Shaping a minibinder for a Streptococcus isochorismatase family protein

How does a small helical protein grip a surface made mostly of loops? The site on this target, an isochorismatase family protein from Streptococcus, mixes greasy leucines and aromatic rings with acidic side chains and exposed backbone. A binder has to cover the nonpolar patches while offering partners to the polar groups it cuts off from water.

The target sequence is: MKEALLVVDMQNQLIEEGPYQLIQMVEGIQKLLANFRERKQPVIFVRHNGLGMLLGSRDWEIYPSLSPQKGEKIIDKTFNSAFKKTDLKEYIDNQAITQLVIVGMQTEYCIDATVKSAFDLDIPVILPIGLTSTFDNLLMSAQTLIAHYSDIWQGRFAQLLSLEDLIK

The starting binder, 67 residues long, is: GREARIREAYEQIKAAFGEEAADDLRRAAERAPEKAFREWKRFFYFGYAEYSPEEFLRRARALLEAQ

Co-folded model of the target and the binder:
């Protein structure tokens, strides 16, 4: 089994607006990064760019405490799914990756689109509990959104595991 | 700040959709409540490619008008 850590859209614009439980999420992702790097398992970063958040802008840059290391794959995307119009699937195949561990932003948008795309491609997904996040929208709290999507994903599209169980 | 964000968005909306659309969204963004403005900003940054141009502008306006 070869698993890869996929870090989605952990970019300054989103982080600096204070998503739900930001500190715990960032610390947990840092632990996963350290764990995957120690085990020499692939780490893949995904960065979103689009109208108002251009390539090279500060808002677009990955949050510094989660920075990619030399040699780690970086995927630039313009759609919510990290698979759409990118080389992510090709990279997964070329590296013989058999499972994804997905973390990042936003729970109900890019994370959900990416999880469901991976499912349709028969790529198993693990989602560490507490390592996706989002904001209150006009209808629901971030906490409710995270709980709702976790319930949809678990056992249907992905396996949700505690961080502690994953890094043992 | 908010004014700087609106000014940045204005130029990019104008380039993508023309001056009339940019003026319209700028005026709405200038008067929107803070929560609506924040959601509109994220929609603007991350939603652009997901919709047709017409649907994108319609949803952007609706977010700014929501209470």
């Amino acid at each position: 089994m070869k698993e890869a850590l996929l870090v989605v859209d952990m970019q300054n614009q989103l982080i600096e607006e204070g998503p739900y439980q930001l500190i715990q999420m960032v610390e947990g992702i840092q632990k996963l990064l350290a764990n995957f790097r120690e085990r020499k398992q692939p780490v893949i970063f995904v960065r979103h760019n689009g109208l108002g958040m251009l390539l090279g802008s500060r808002d677009w840059e990955i949050y510094p405490s989660l920075s990619p290391q030399k040699g780690e794959k970086i995927i630039d995307k313009t759609f919510n799914s990290a698979f759409k119009k990118t080389d992510l699937k090709e990279y997964i195949d070329n590296q013989a990756i058999t499972q994804l561990v997905i973390v990042g932003m936003q729970t109900e948008y890019c994370i959900d689109a990416t999880v469901k795309s991976a499912f349709d491609l028969d790529i198993p997904v693990i989602l560490p509990i507490g390592l996706t996040s989002t904001f209150d929208n006009l209808l629901m709290s971030a906490q409710t959104l995270i709980a709702h999507y976790s319930d949809i994903w678990q056992g249907r599209f992905a396996q949700l595991l505690s961080l502690e169980d994953l890094i043992k | 700040g908010r004014e700087a964000r609106i000014r940045e968005a204005y130029e990019q909306i104008k380039a993508a959709f023309g001056e009339e659309a940019a003026d319209d969204l700028r005026r709405a963004a200038e008067r929107a409540p803070e929560k609506a403005f924040r959601e509109w900003k994220r929609f603007f940054y991350f939603g652009y490619a997901e919709y047709s141009p017409e649907e994108f502008l319609r949803r952007a306006r609706a977010l700014l008008e929501a209470q």

Every structure and outcome here is computed, and none rests on a measured affinity. Each design below is made from the reference, the best binder so far, and compared with it.

1. What does E39A do in the binder's third helix? It is disfavored by the calculation. E39 lies against target N137 and L138 and hydrogen bonds to the L138 backbone. Alanine has neither the reach nor the polar tip for that job, a plausible cost, although the mutant cannot be placed reliably on the target.

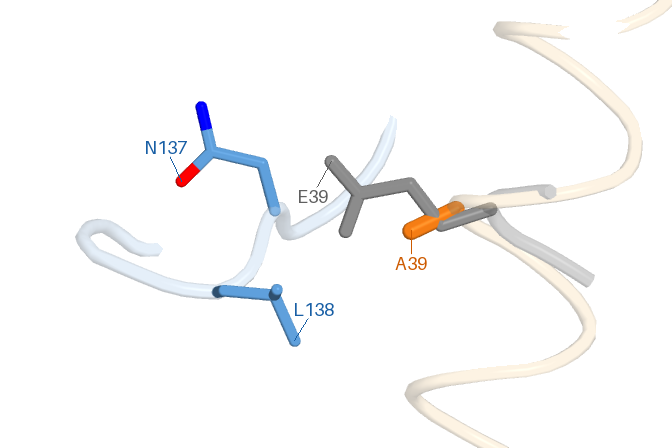
E39A beside target N137 and L138, with the old side chain in gray, the new one in orange and target residues in blue. Throughout, dashed lines are the polar contacts of just the one model drawn; a bond that most other predictions lack is treated as absent in the text.

2. What about R38D, a charge reversal one position earlier? The calculation is essentially indifferent, and the reference stays. R38 only grazes target E17, and aspartate finds no lasting partner, so this position seems to contribute little.

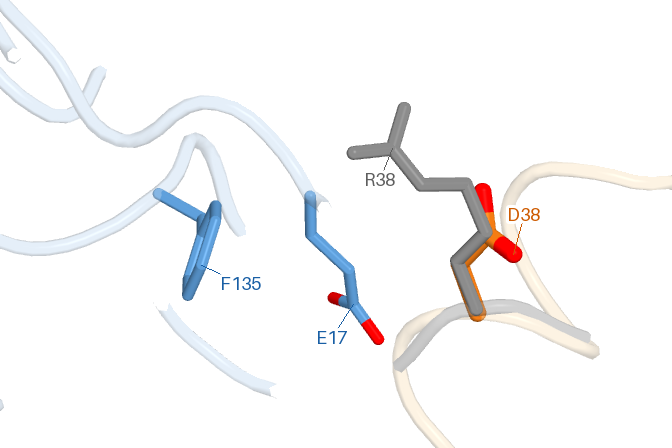
R38D with target E17 and F135.

3. How does R42W/A49W, which puts two tryptophans on helix 3, fare? The pair is computed to be unfavorable. In the reference, R42 forms a salt bridge with target E17 and leans on F135, while binder A49 meets target F79. Tryptophan cannot supply the charge and may crowd either site, but with no dependable model of the complex, neither mutation can be singled out.

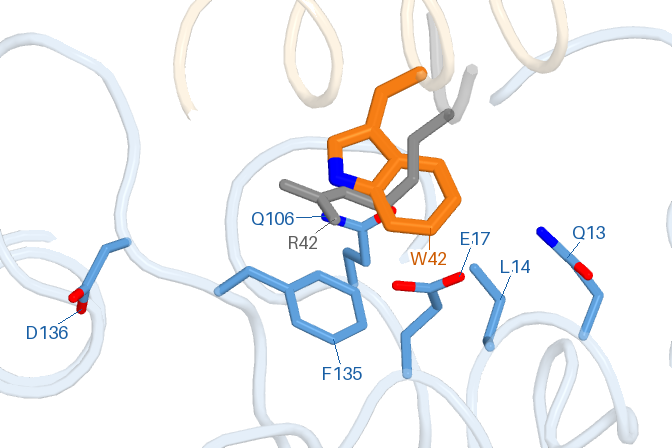
R42W among target Q13, L14, E17 and F135.

4. What happens with E39F/A49T? The calculation strongly disfavors it. Phenylalanine cannot make the glutamate's hydrogen bond to target L138, and threonine brings a branched side chain to the spot facing target F79. Either could hurt, and the binder's placement is too uncertain to show which.

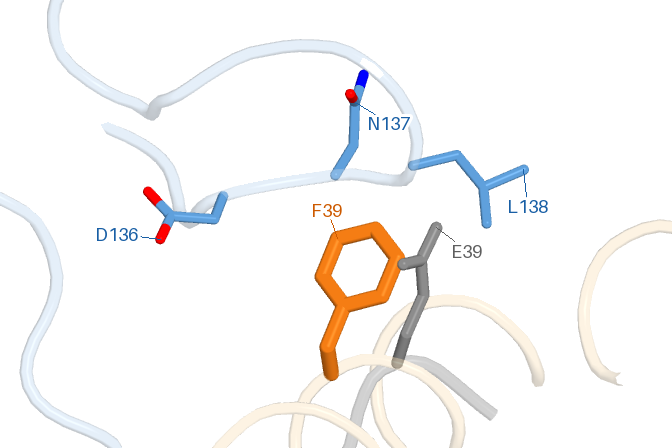
E39F near target D136, N137 and L138.

5. Does swapping a ring for an aliphatic side chain, F44L, matter in helix 3? It is strongly favored by the calculation and becomes the reference. Both side chains rest on target L51, so the visible differences lie nearby: binder Y45 gains a backbone-to-backbone hydrogen bond with L51, while binder F46 loses contact with target M53. The smaller leucine may let the helix settle more comfortably against this loop.

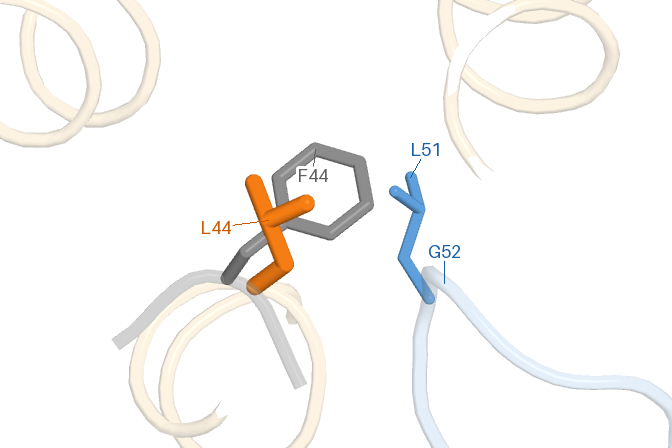
F44L beside target L51 and G52.

6. How does helix 1 respond to E8K/Q12M? This design is computed to be unfavorable. Q12 touches target L51 and hydrogen bonds to the backbone of G52. Methionine spreads across target L51, G52 and L54 but cannot make that bond. K8 brushes target G52 and D59, where E8 had no steady partner, and binder F46 regains target M53. The missing bond is a reasonable suspect, though the two mutations are not separated.

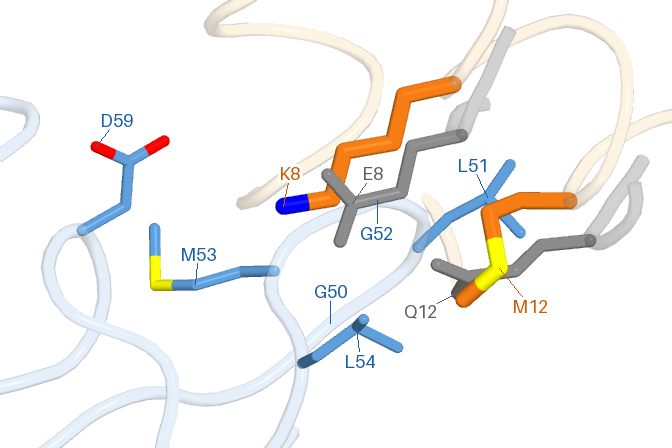
E8K/Q12M with target L51, G52, L54 and D59.

7. What comes of Y45R/Y48P in helix 3? The calculation disfavors it. Y45 lies against target H48, G50 and M53. Arginine keeps M53 and both backbone hydrogen bonds, and adds contact with target L14, a hydrogen bond to Q13 and a salt bridge to E17. Binder P48 still touches target L51, as the tyrosine did. These contacts do not explain the loss; proline may strain the helix, or either ring may be missed.

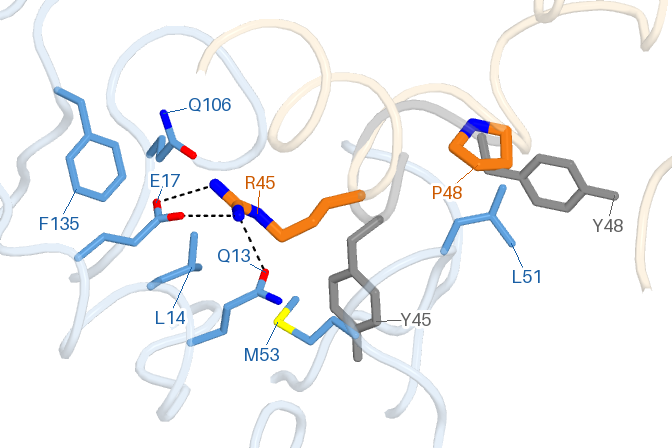
Y45R/Y48P with target Q13, L14, E17, L51 and M53.

8. What does R42W do by itself? It is computed to be unfavorable. Tryptophan retains the arginine's contacts with target L14 and F135 and even touches E17, but the salt bridge is gone. Covering an acidic residue with a ring appears to be a poor substitute for pairing its charge.

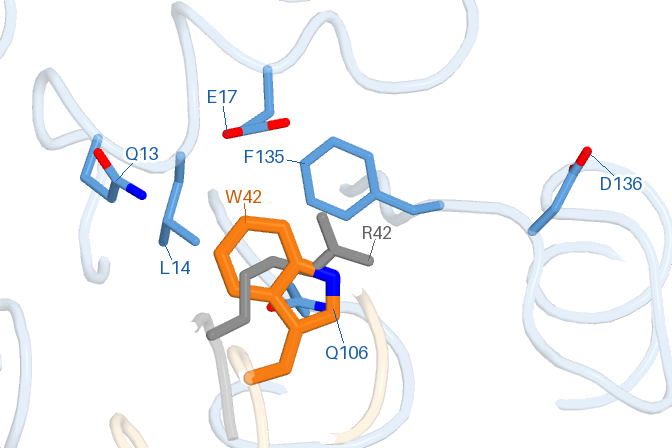
R42W alongside target L14, E17 and F135.

9. Can histidine stand in for glutamine, as Q12H? The swap is disfavored by the calculation. The ring sits against target L51, G52 and L54 without hydrogen bonding to G52, and binder Y45 trades its backbone bond with L51 for simple contact. Histidine is polar, but its rigid ring probably cannot aim a donor where the flexible glutamine can.

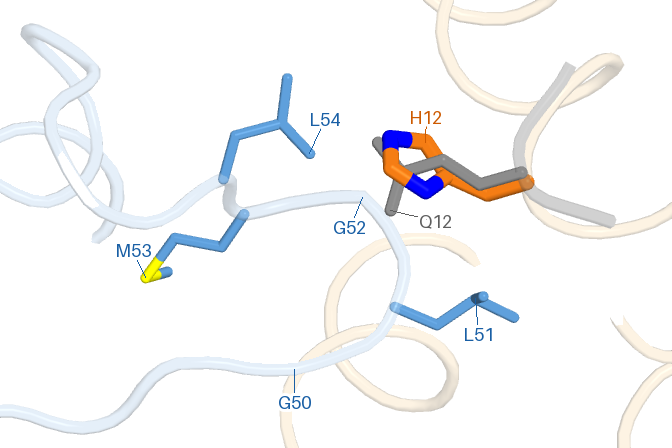
Q12H at the target loop from G50 to L54.

10. What is the effect of E50V, further along helix 3? It is computed to be strongly unfavorable. Binder E50 nestles against target N80 and hydrogen bonds to its backbone. Valine is short, nonpolar and less at home in a helix. It likely removes an anchor, although the prediction offers no trustworthy arrangement to inspect.

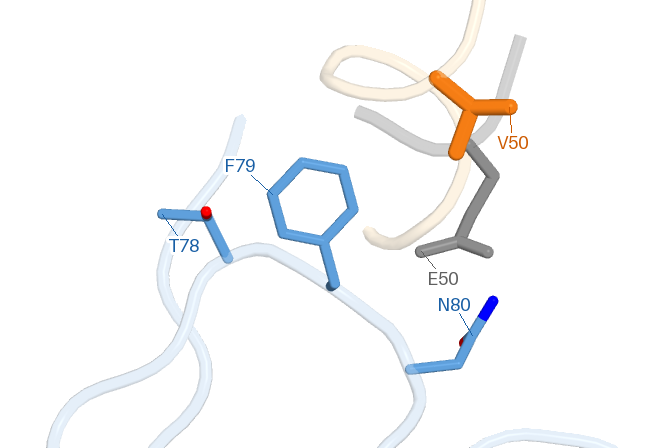
E50V with target T78, F79 and N80.

11. How does K35F, toward the other end of that helix, compare? The calculation disfavors it by a wide margin. K35 only skims target D136 and N137, whereas phenylalanine settles onto L138. Meanwhile the binder loses the R42 salt bridge to target E17, the Y45 backbone bond to target L51 and the close fit of E50 against target N80. One new greasy contact may be pulling the whole helix out of position.

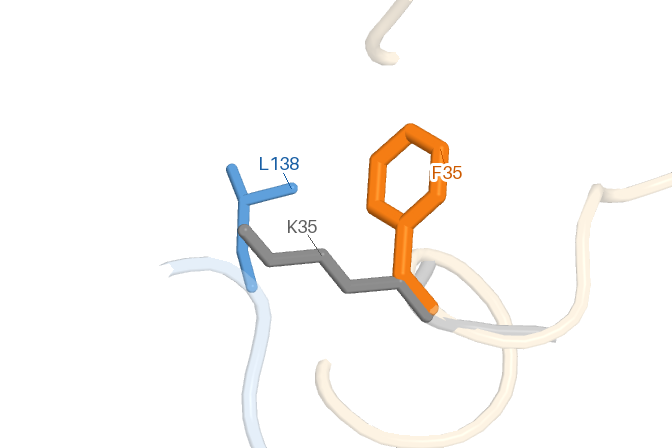
K35F near target L138, with the old binder laid onto the new pose.

12. And E39M, which keeps a long side chain but drops the charge? It is strongly disfavored by the calculation. In this reference E39 makes only glancing contact with target N137 and L138, and the mutant has no reliable placement, so contacts cannot account for the size of the effect. Together with E39A, it suggests that a polar tip matters here.

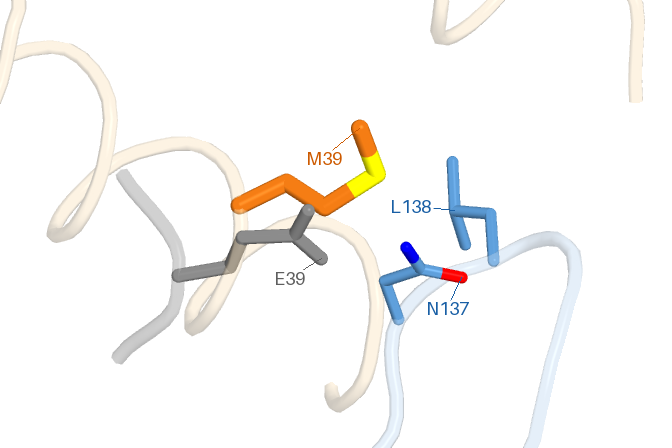
E39M beside target N137 and L138.

13. Where does Q12I land? It is computed to be highly unfavorable. Isoleucine still touches target L51, but the hydrogen bond to target G52 disappears, as does the backbone bond from binder Y45 to L51. Methionine, histidine and isoleucine all forfeit the G52 bond, which points to the glutamine amide as the useful feature.

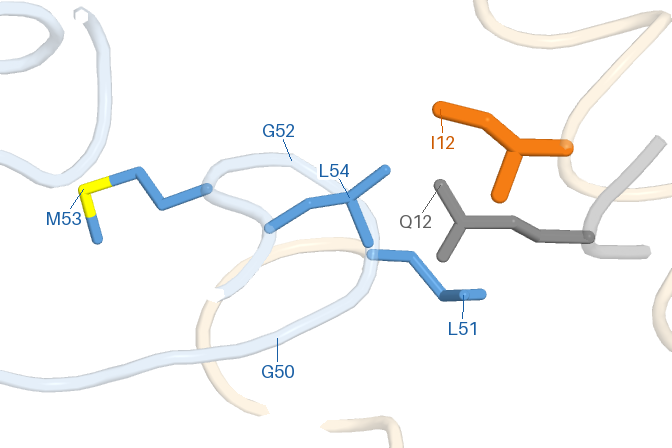
Q12I with target L51, G52 and L54.

14. What if R42N puts a small polar residue in helix 3? The calculation strongly disfavors it. Arginine offers a long stem to target L14 and F135 and a positive charge to E17. The mutant complex is too uncertain to read, but short, neutral asparagine probably gives up both roles, whereas tryptophan keeps the packing and suffers less.

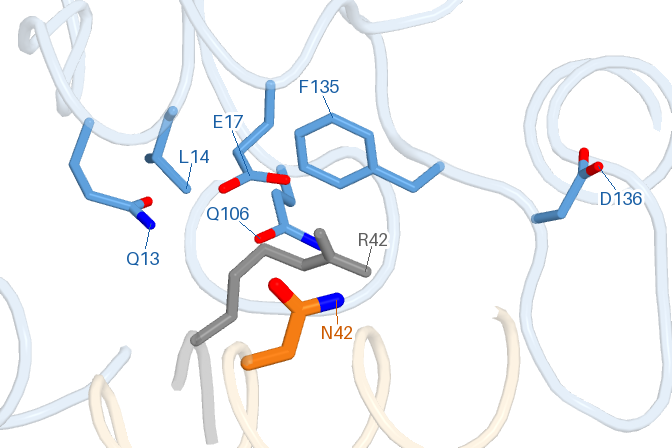
R42N among target L14, E17 and F135.

15. What follows from A36N/L63I, in helices 3 and 4? The pair is computed to be favorable and is carried forward as the reference. Neither original residue steadily contacts the target. Now N36 rests against target L138, and I63 just reaches it. Better coverage of that leucine may explain the gain, though neither mutation can claim it alone. Binder Y45 loses its backbone bond to target L51, so that bond is apparently dispensable.

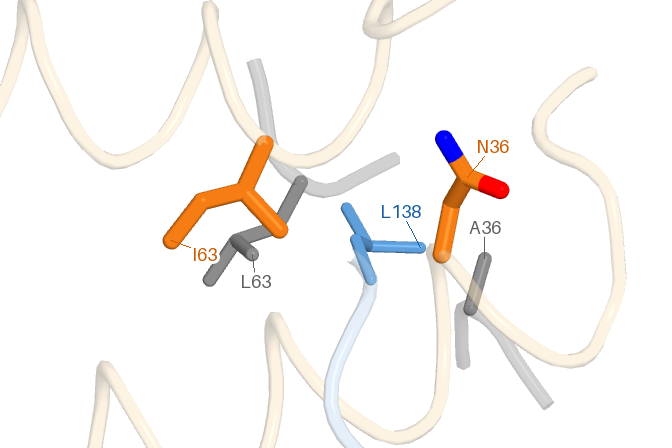
A36N/L63I around target L138.

16. How do two tyrosines, E39Y/A49Y, perform? The calculation rates them about level with the reference, which is kept. Y39 stays against target N137 and L138 and hydrogen bonds to target Y109 in place of the L138 backbone. Binder Y49 covers target T78 as well as F79. Binder Y45 shifts from target Q13 and G52 toward H48 and recovers its L51 bond. The contrast with E39F/A49T fits a need for a polar tip at position 39, though the partner mutation and the reference also differ.

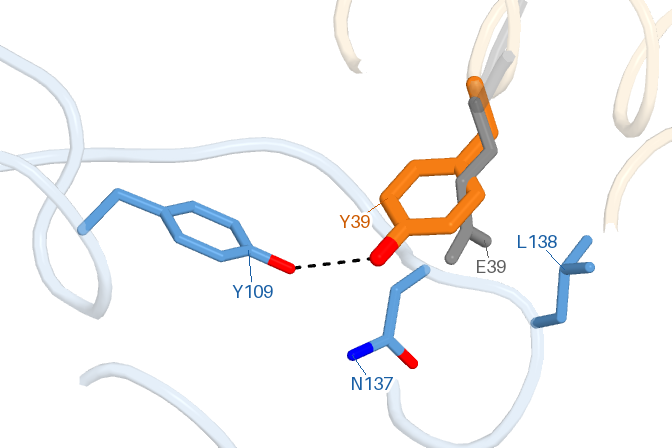
E39Y with target Y109, N137 and L138.

17. What do the larger side chains of E8W/I63R bring to helices 1 and 4? The combination is computed to be strongly unfavorable. W8 presses on target G52 and L54, which E8 only brushes, and R63 lightly meets target Y109 and L138. However, binder Q12 and E39 lose their hydrogen bonds to the target backbone, and binder Y45 leaves target L14. Added bulk at the edges may be dislodging more valuable contacts.

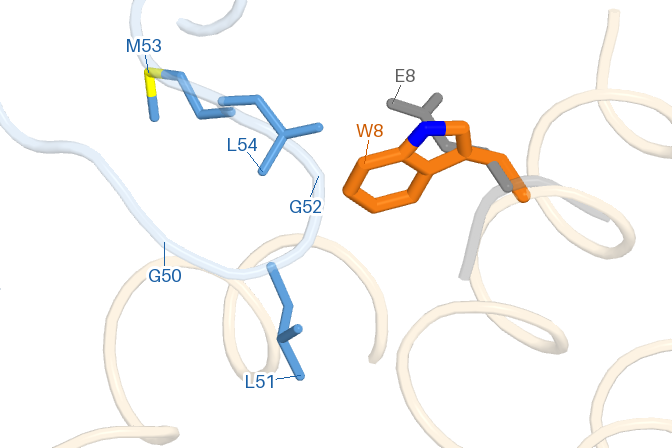
E8W at the target loop from G50 to L54.

18. What happens when F46R puts a charge in the middle of the interface? It is favored by the calculation and becomes the reference. F46 touches target L14, H48, Q106, Y109 and C110. Of these, arginine keeps only Y109, but adds a hydrogen bond to it, and the backbone bond to target N80 survives. Binder Y45 gains contact with target H48 and G50 and exchanges its Q13 hydrogen bond for the backbone bond to L51, while binder E39 loses target N137 and its L138 hydrogen bond. This partly polar pocket seems to suit a hydrogen bond donor, though the shift of Y45 may also contribute.

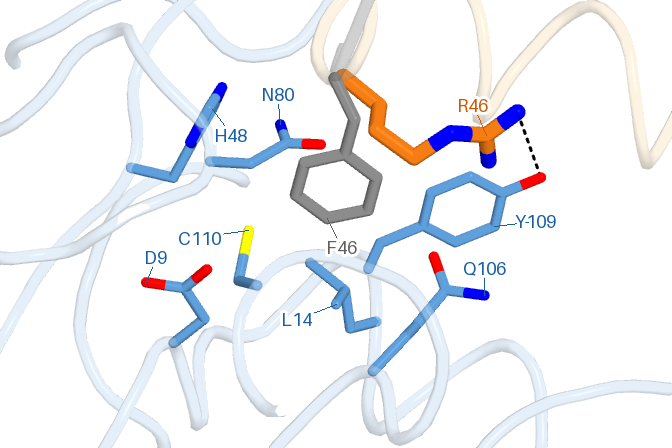
F46R among target D9, L14, H48, N80, Q106, Y109 and C110.

The best design overall is A36N/F44L/F46R/L63I, which the calculation strongly favors over the start and models with a confident interface. Its sequence is: GREARIREAYEQIKAAFGEEAADDLRRAAERAPEKNFREWKRFLYRGYAEYSPEEFLRRARAILEAQ

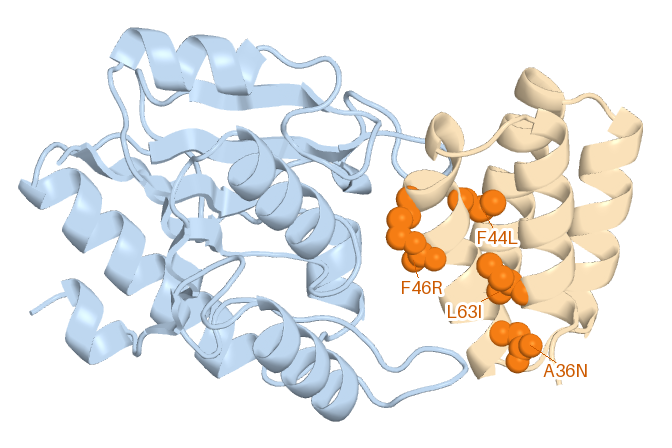
The final complex, with the target in pale blue, the binder in pale orange and side chains that differ from the start as orange spheres.

So what does this target want? The predictions favor a binder whose third helix carries most of the interface. L44, Y45 and Y48 supply nonpolar surface to the target loop around L51, with leucine much preferred to phenylalanine at 44. Position 42 calls for a long, positive side chain that pairs with target E17 while covering F135, and binder K41 shares that acidic partner. At 46, an arginine that hydrogen bonds to target Y109 is preferred to a more widely touching phenylalanine.

Around this core, the predictions favor polar side chains that meet the target's loops: glutamine at 12 for the G52 backbone, glutamate at 50 for the N80 backbone, and a hydrogen bonding residue at 39 near L138. Binder R5 adds a salt bridge to target D59. Binder N36 and I63 help as a pair, although neither is a firm contact in the final model. The changes to avoid are those that remove the charge at 42, replace these polar side chains with purely greasy ones, or add large rings at edge positions such as 35. On this surface, extra contact is seldom predicted to repay a lost polar anchor.